Mutating a minibinder against a Bacillaceae acetyltransferase

The target was an acetyltransferase from Bacillaceae.

Target sequence: MSLISSNRIILKNISGKDLDGLFRLYSDQEVMKFFGRTPAKSKQEVLEVIKQNIHMKEEGTGVRYAAYLKDKEDFVGIITLKRYNARNRRAEIDYIVSPEYQRKGLASEMLELFLEEVFREWNLERVSAYVFLENIPSWKLLEKFNFIREGILRHWTYVNGNFYDSYSYSLLSTEVK

Starting binder sequence: NALDKIDYSGNLEAMMQIADLLIAGKLSEEEKQQVREMFESGELKPENEATADFAEVIFSLLQ

Modelled complex:
């Protein structure tokens, strides 16, 4: 496994070690509200997330990293490359930060580290991100990293009987900080 | 024996089925030991990155 690290963060491929951290993250109602999912009720639902990651890696369509604090080895969150299209050199990204580590600059460190890695290693020209309109911290973070808002995807996500809009953001290779 | 119903011709797919049974609580302690022995004997082995990643899931669940 390649070492992908910053001052405070190390990114590691998702493994069985992450099952409990993933469950805490995916079972948190406030976290999932902006990620477009209902809270996980069992570790079996989280196992499906790990299975999807393995299929994604096997097919070469993406990668998911667990983020940890280097000094304490605490689980901070996850960051994902998905829907990779090699012909068009584009992919989609998403990320989730554990509530206890939000507002500490860790999401910025995760994103900076991840963008440097994936644009280089996956030969990307473009990444896309889709963020709920109400998830202000998330789309402000994207704009801090030079992502450009391209528009609104109306009724992009259906969850708990409701439709939600998302902003569509993109970043080009020449715009990476 | 639940392990006898698994198709072992696909290494990754067999591991995924074992993980499903483990997390659902459907393997006895004897069957869990049998899973450990399958890894020791090479009947199940991490031959590539995907199977190595999923073997870690199984090891975590066997605890």
């Amino acid at each position: 496994m390649s070492l992908i690290s910053s001052n405070r963060i190390i990114l590691k491929n998702i493994s069985g070690k992450d099952l409990d951290g993933l469950f805490r993250l995916y079972s948190d109602q406030e976290v999932m509200k902006f990620f477009g999912r209902t809270p996980a009720k069992s570790k079996q639902e989280v196992l499906e997330v790990i299975k999807q990651n393995i299929h994604m890696k096997e097919e070469g369509t993406g990668v998911r990293y667990a983020a940890y604090l280097k000094d304490k080895e605490d689980f901070v969150g996850i960051i994902t490359l998905k829907r990779y299209n090699a012909r068009n050199r584009r992919a989609e990204i998403d990320y989730i930060v554990s509530p206890e580590y939000q507002r500490k600059g860790l999401a910025s460190e995760m994103l900076e580290l991840f963008l440097e890695e994936v644009f280089r290693e996956w030969n990307l020209e473009r990444v896309s991100a889709y963020v709920f309109l109400e998830n202000i911290p998330s789309w402000k973070l994207l704009e801090k990293f030079n992502f450009i808002r391209e528009g609104i995807l109306r009724h992009w996500t259906y969850v708990n009987g409701n439709f939600y809009d998302s902003y569509s953001y993109s970043l080009l290779s020449t715009e990476v900080k | 024996n639940a392990l006898d119903k698994i198709d072992y011709s696909g290494n990754l797919e067999a591991m995924m089925q074992i993980a499903d049974l483990l997390i659902a609580g459907k393997l006895s302690e004897e069957e869990k030991q049998q899973v450990r022995e399958m890894f020791e004997s090479g009947e199940l082995k991490p031959e590539n990155e995907a199977t190595a990643d999923f073997a870690e899931v199984i090891f975590s669940l066997l605890q």

Every structure and outcome described here was computed, and none was confirmed by experiment.

The first trial made L12→Y in binder helix 1, where leucine rested against target I54. Following this mutation, the binder was predicted to bind more weakly. No reliable bound arrangement emerged, so the contacts offered no explanation. The starting design remained the running best.

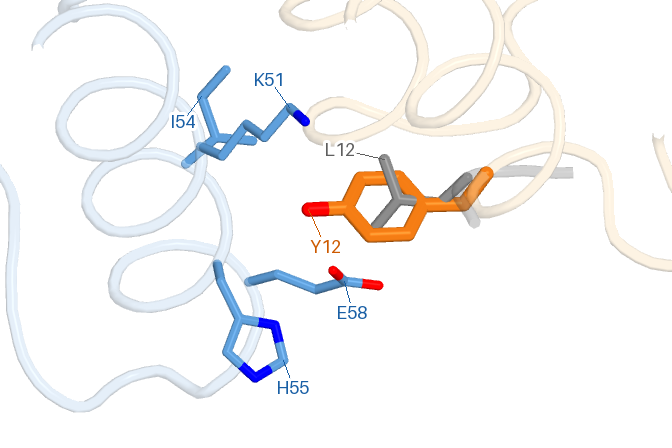
L12→Y, with the old side chain in gray, the new one in orange, and target K51, I54, H55 and E58 in blue. Only one of the repeated predictions is pictured each time, with dashes for its possible hydrogen bonds; the text goes by what most predictions agree on, which may be fewer bonds.

Trial 2 combined E49→Y/F54→E/V57→Y in helix 3. Binder E49 had formed a salt bridge with target K57, while binder F54 touched target L47, I50, K51 and I54, and binder V57 touched target G16 and I50. The mutations left the design a weaker predicted binder, with no dependable placement. Removing a salt bridge, putting a charge against hydrophobic residues or adding bulk could each have been responsible.

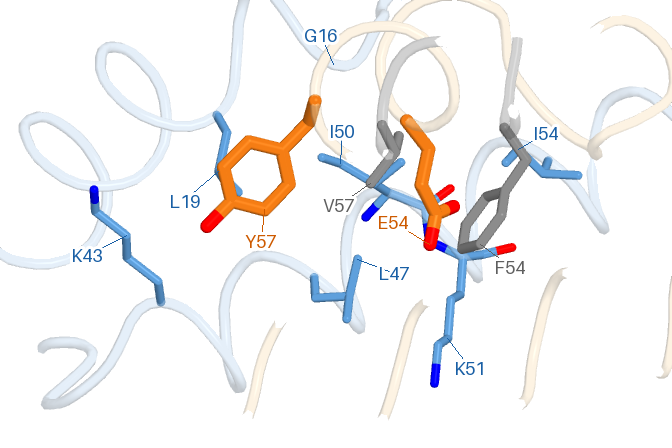
F54→E/V57→Y overlaid on the earlier pose, near target G16, L47, I50, K51 and I54.

Trial 3 made D20→W in helix 1. The aspartate had paired with target K51, while lying near the like charge of target E48. Relative to the running best, this made the design a poorer binder in the prediction. Its position on the target was uncertain, but a large aromatic ring may have suited those charged surroundings badly.

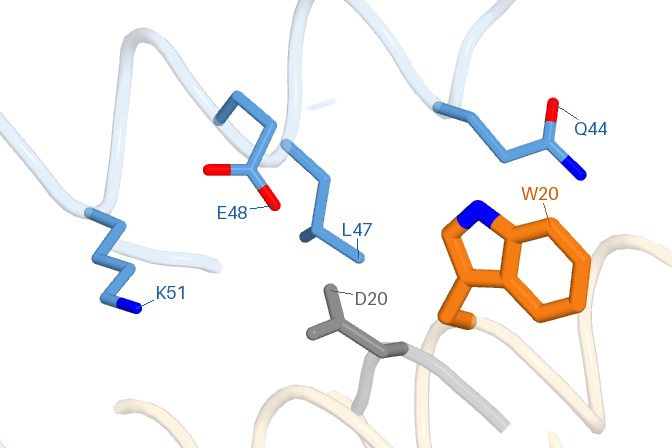
D20→W beside target Q44, L47, E48 and K51.

Trial 4 tested V57→R at the helix 3 valine that lay against target G16 and I50. Following the mutation, modelled binding was weaker, and the complex could not be placed reliably. A long, charged arginine probably fitted poorly where a compact hydrophobic side chain had sat.

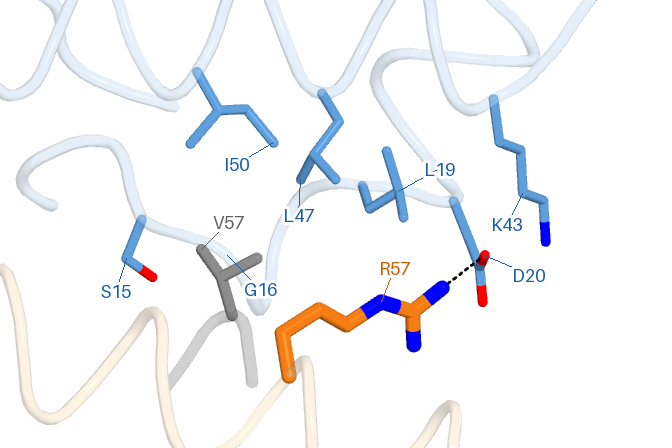
V57→R with target residues including G16, L19 and I50.

Trial 5 made F54→M, replacing the helix 3 ring that touched target L47, I50, K51 and I54. This left the design a far stronger predicted binder, and it became the running best. The methionine touched only target I54, which binder D53 now reached as well. A flexible side chain may have let the helix settle better than the rigid ring had, even with fewer neighbours of its own.

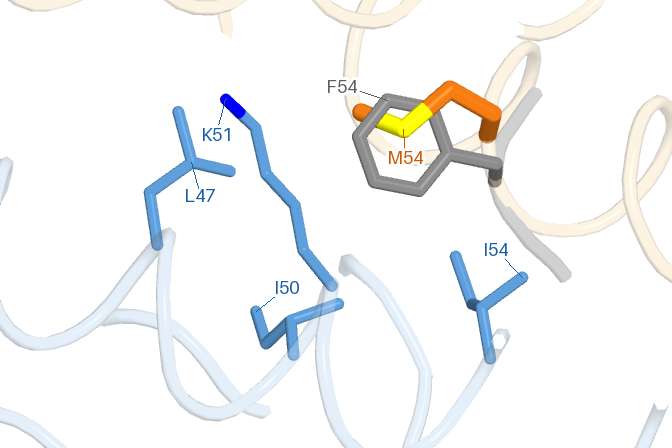
F54→M among target L47, I50, K51 and I54.

Trial 6 reversed a charge in helix 3 with E56→K. The glutamate had lain against target K17 in a salt bridge. Relative to the running best, the variant was a poorer predicted binder and was dropped. The lysine found no stable partner, and a hydrogen bond from binder D20 to target Q44 also disappeared. Trading attraction to target K17 for repulsion was a likely cause.

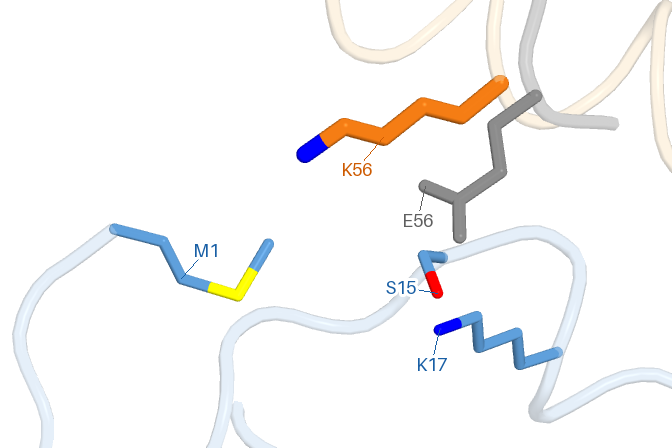
E56→K near target M1, S15 and K17.

Trial 7 combined M16→V/D20→E/D53→I. In helix 1, the methionine had touched target K51 and H55, and binder D20 had bonded to target Q44 and K51. In helix 3, binder D53 had touched target I54 and paired with target K57. Following these mutations, the binder was predicted to bind far more strongly, and all three were carried forward.

The valine kept contact with target K51. The glutamate kept the hydrogen bond to target Q44 and stayed near target E48, but lacked the salt bridge. The isoleucine also gave up a salt bridge, resting on target S15 and I54. Elsewhere, binder M54 reached target L47, and binder E56 settled against target G16, hydrogen bonding to its backbone. Better packing may have outweighed the lost charge pairs, though no single mutation could be credited.

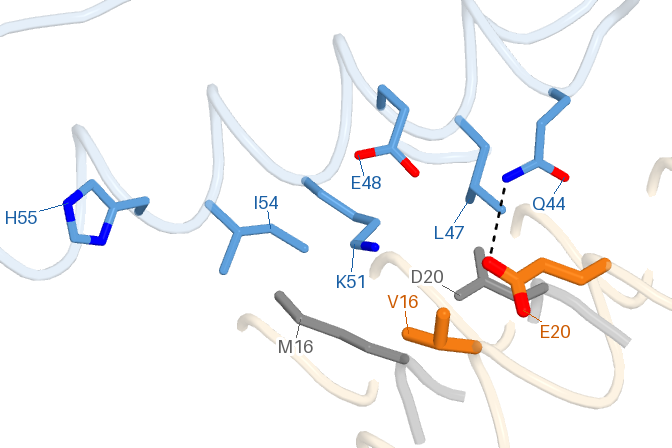
M16→V/D20→E with target Q44, L47, E48, K51, I54 and H55.

Trial 8 made E30→D at a helix 2 position with no lasting target contact. It left the design an equally good predicted binder and was not kept. The aspartate made no stable contact either, which probably explained the similar result.

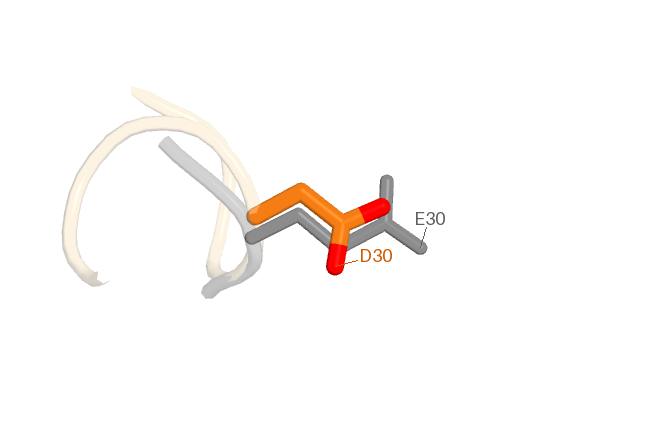
E30→D, with no target residue close enough to draw.

Trial 9 made M54→F, replacing the methionine that now rested on target L47. Relative to the running best, this made the design a far poorer predicted binder. The ring touched target I50, K51 and I54, but binder A19 lost target L47 and binder V57 lost target I50. As trial 5 had suggested, the ring seemed to hinder the fit of its neighbours, and methionine stayed.

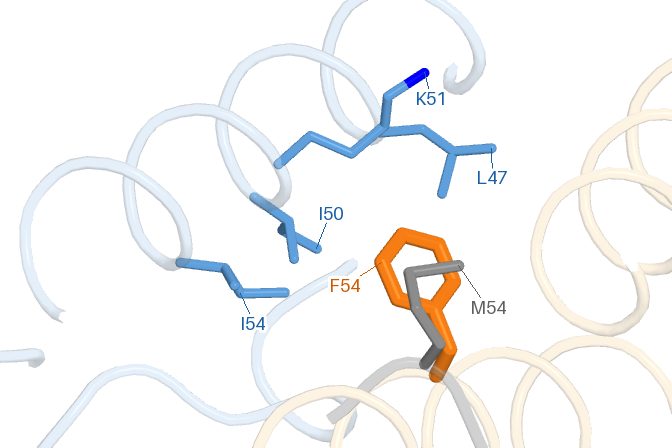
M54→F among target L47, I50, K51 and I54.

Trial 10 returned to L12→Y in helix 1, where the leucine no longer touched the target consistently. Following the mutation, the binder was expected to bind more strongly and became the running best. The tyrosine lay against target I54. The same mutation had scored worse in trial 1, so the intervening changes had probably positioned the helix where the larger side chain could be useful.

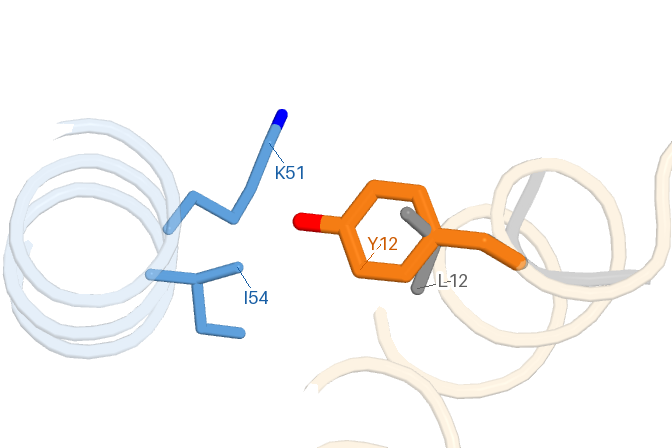
L12→Y beside target K51 and I54.

Trial 11 made S60→Q in helix 3, where serine only grazed target L19 and D20. This left predicted binding about the same, and serine stayed. The glutamine reached target K17, but that contact apparently added little.

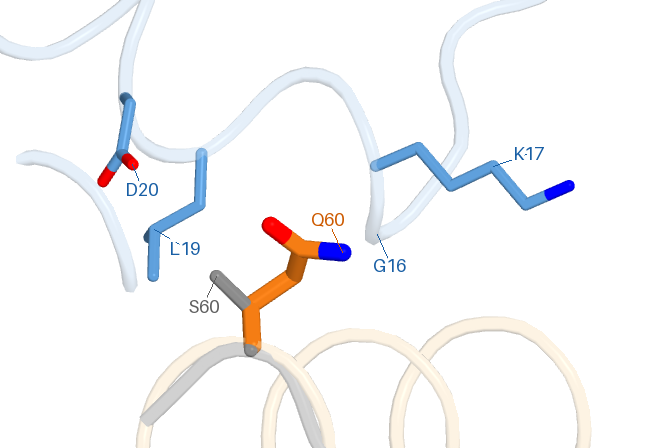
S60→Q near target G16, K17, L19 and D20.

Trial 12 combined M54→I/E56→T/V57→L in helix 3. The methionine had touched target L47, the glutamate target G16 and K17, and the valine target G16 and I50. Relative to the running best, the variant was a far poorer predicted binder, with no trustworthy bound arrangement. Threonine may have been too short for the backbone hydrogen bond, or the reshaped hydrophobic side chains may have fitted badly. The trial could not separate these effects.

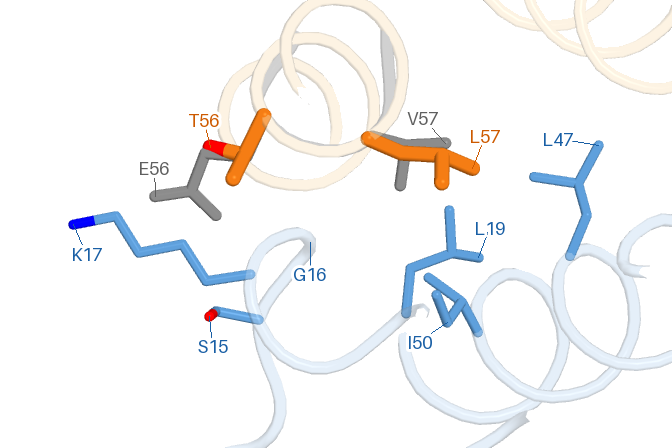
E56→T/V57→L overlaid on the earlier pose, near target G16, K17, L47 and I50.

Trial 13 made E56→Y, replacing the glutamate that touched target G16 and K17 and hydrogen bonded to the glycine's backbone. Following this mutation, computed binding was far weaker, and the binder's placement was uncertain. Together with trial 6, this suggested that the site favored an acidic group able to accept a hydrogen bond beside a lysine.

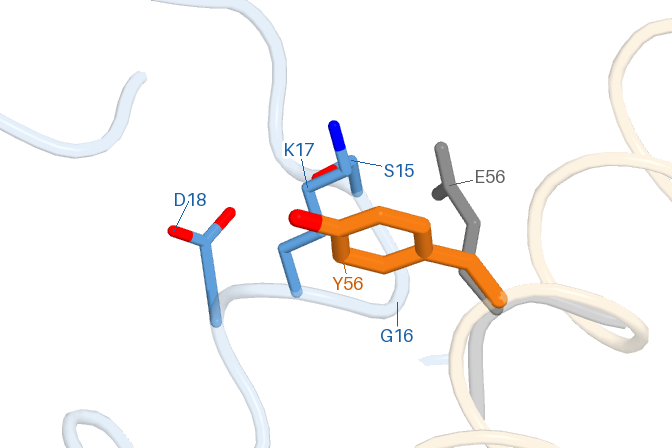
E56→Y overlaid on the earlier pose, near target S15, G16, K17 and D18.

Trial 14 made E47→D at a binder loop position with no persistent target contact. It left the design an equally good binder in the prediction and was not kept. The aspartate also stayed out of the interface, so its shorter reach probably mattered little.

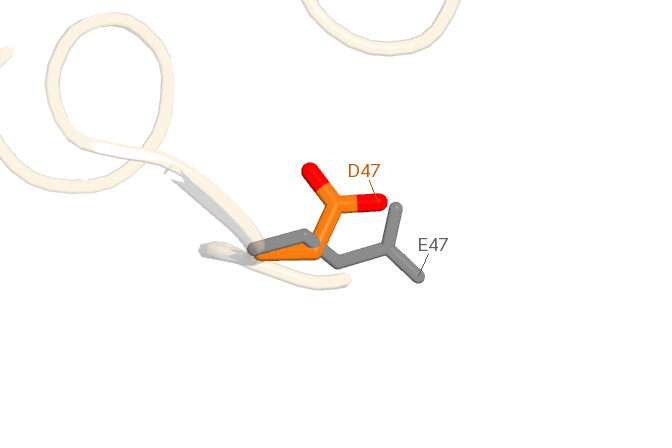
E47→D, with no target residue near enough to show.

Trial 15 made E49→F in helix 3, where glutamate lay against target K57 in a salt bridge. Relative to the running best, this made the design a far poorer predicted binder. The phenylalanine touched target G60 and W122, and its backbone hydrogen bonded to that of target E121, while binder E56 lost contact with target K17. The salt bridge had probably helped hold the helix in position, and the new contacts did not make up for it.

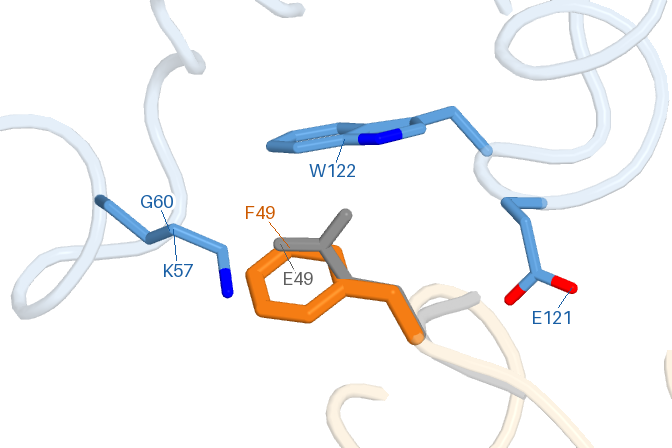
E49→F with the old binder overlaid on the new pose, near target K57, G60, E121 and W122.

Trial 16 made E40→A in helix 2, where glutamate had no regular target partner. Following the mutation, the binder was predicted to bind about as strongly as before, and the running best stood. Alanine had no partner either, consistent with a position outside the interface.

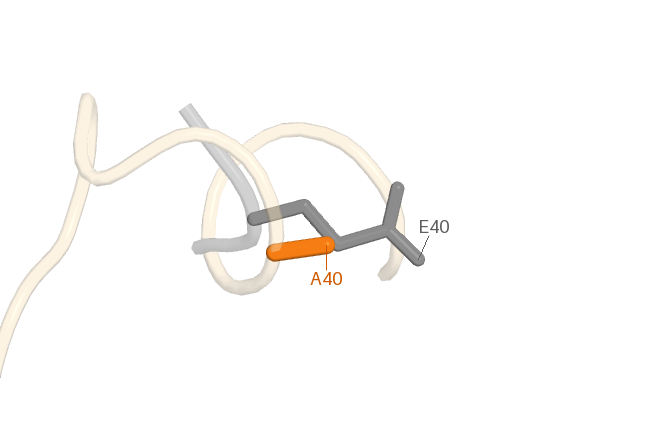
E40→A, with no target residue within drawing range.

Trial 17 made A19→I in helix 1, where alanine sat against target L47. This left the design a far weaker predicted binder. Isoleucine still touched that leucine, but binder V57 lost target I50. The extra bulk may have propped the two surfaces apart.

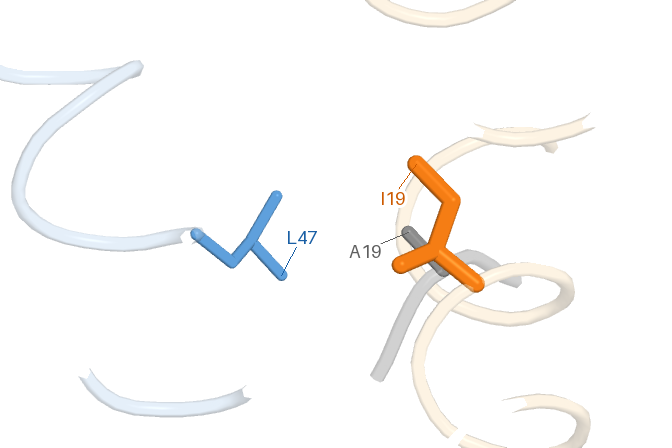
A19→I beside target L47.

Trial 18 combined S9→G/G10→N/S60→Q. The first two positions lay in a binder loop without stable target contacts, while binder S60 brushed target L19 and D20. Relative to the running best, the variant was an equivalent predicted binder and was not kept. The loop residues gained no contacts, and the glutamine again met target K17 with little apparent benefit.

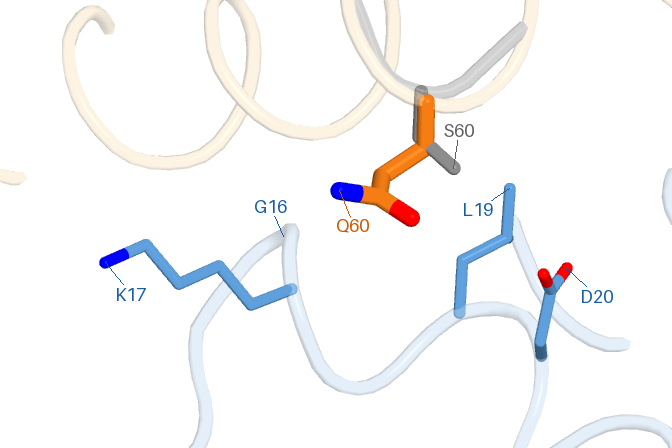
S60→Q beside target G16, K17, L19 and D20.

The best design overall came from trial 10. It carried L12→Y/M16→V/D20→E/D53→I/F54→M, had a confidently modelled interface, and was predicted to bind far more strongly than the starting design.

Final binder sequence: NALDKIDYSGNYEAMVQIAELLIAGKLSEEEKQQVREMFESGELKPENEATAIMAEVIFSLLQ

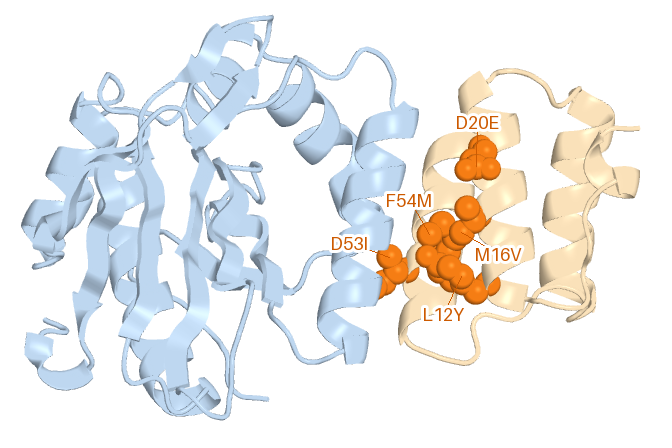
The final complex, with the target in pale blue, the binder in pale orange, and side chains that differ from the start as orange spheres.

The predictions favored closely fitting hydrophobic side chains on binder helices 1 and 3, facing the target helix that bore L47, I50, K51 and I54. On the binder, that meant a small A19, a flexible M54 and a compact V57, with V16 and I53 supported only as a set with E20. Binder Y12 helped once the other mutations were present. Binder I23, against target K43, Q44 and L47, and binder L61, against target L19, extended the interface but were never varied.

Around this patch, the predictions favored binder glutamates: E49 for target K57, E56 for target G16 and K17, and E20 for target Q44. They disfavored aromatic rings at binder positions 20, 49, 54 and 56, positive charge at 56 or 57, and added bulk at 19. The mutations tried in helix 2 and the loops made little difference. Overall, the predictions favored side chains that let their neighbours keep contact over those that simply touched more of the target themselves.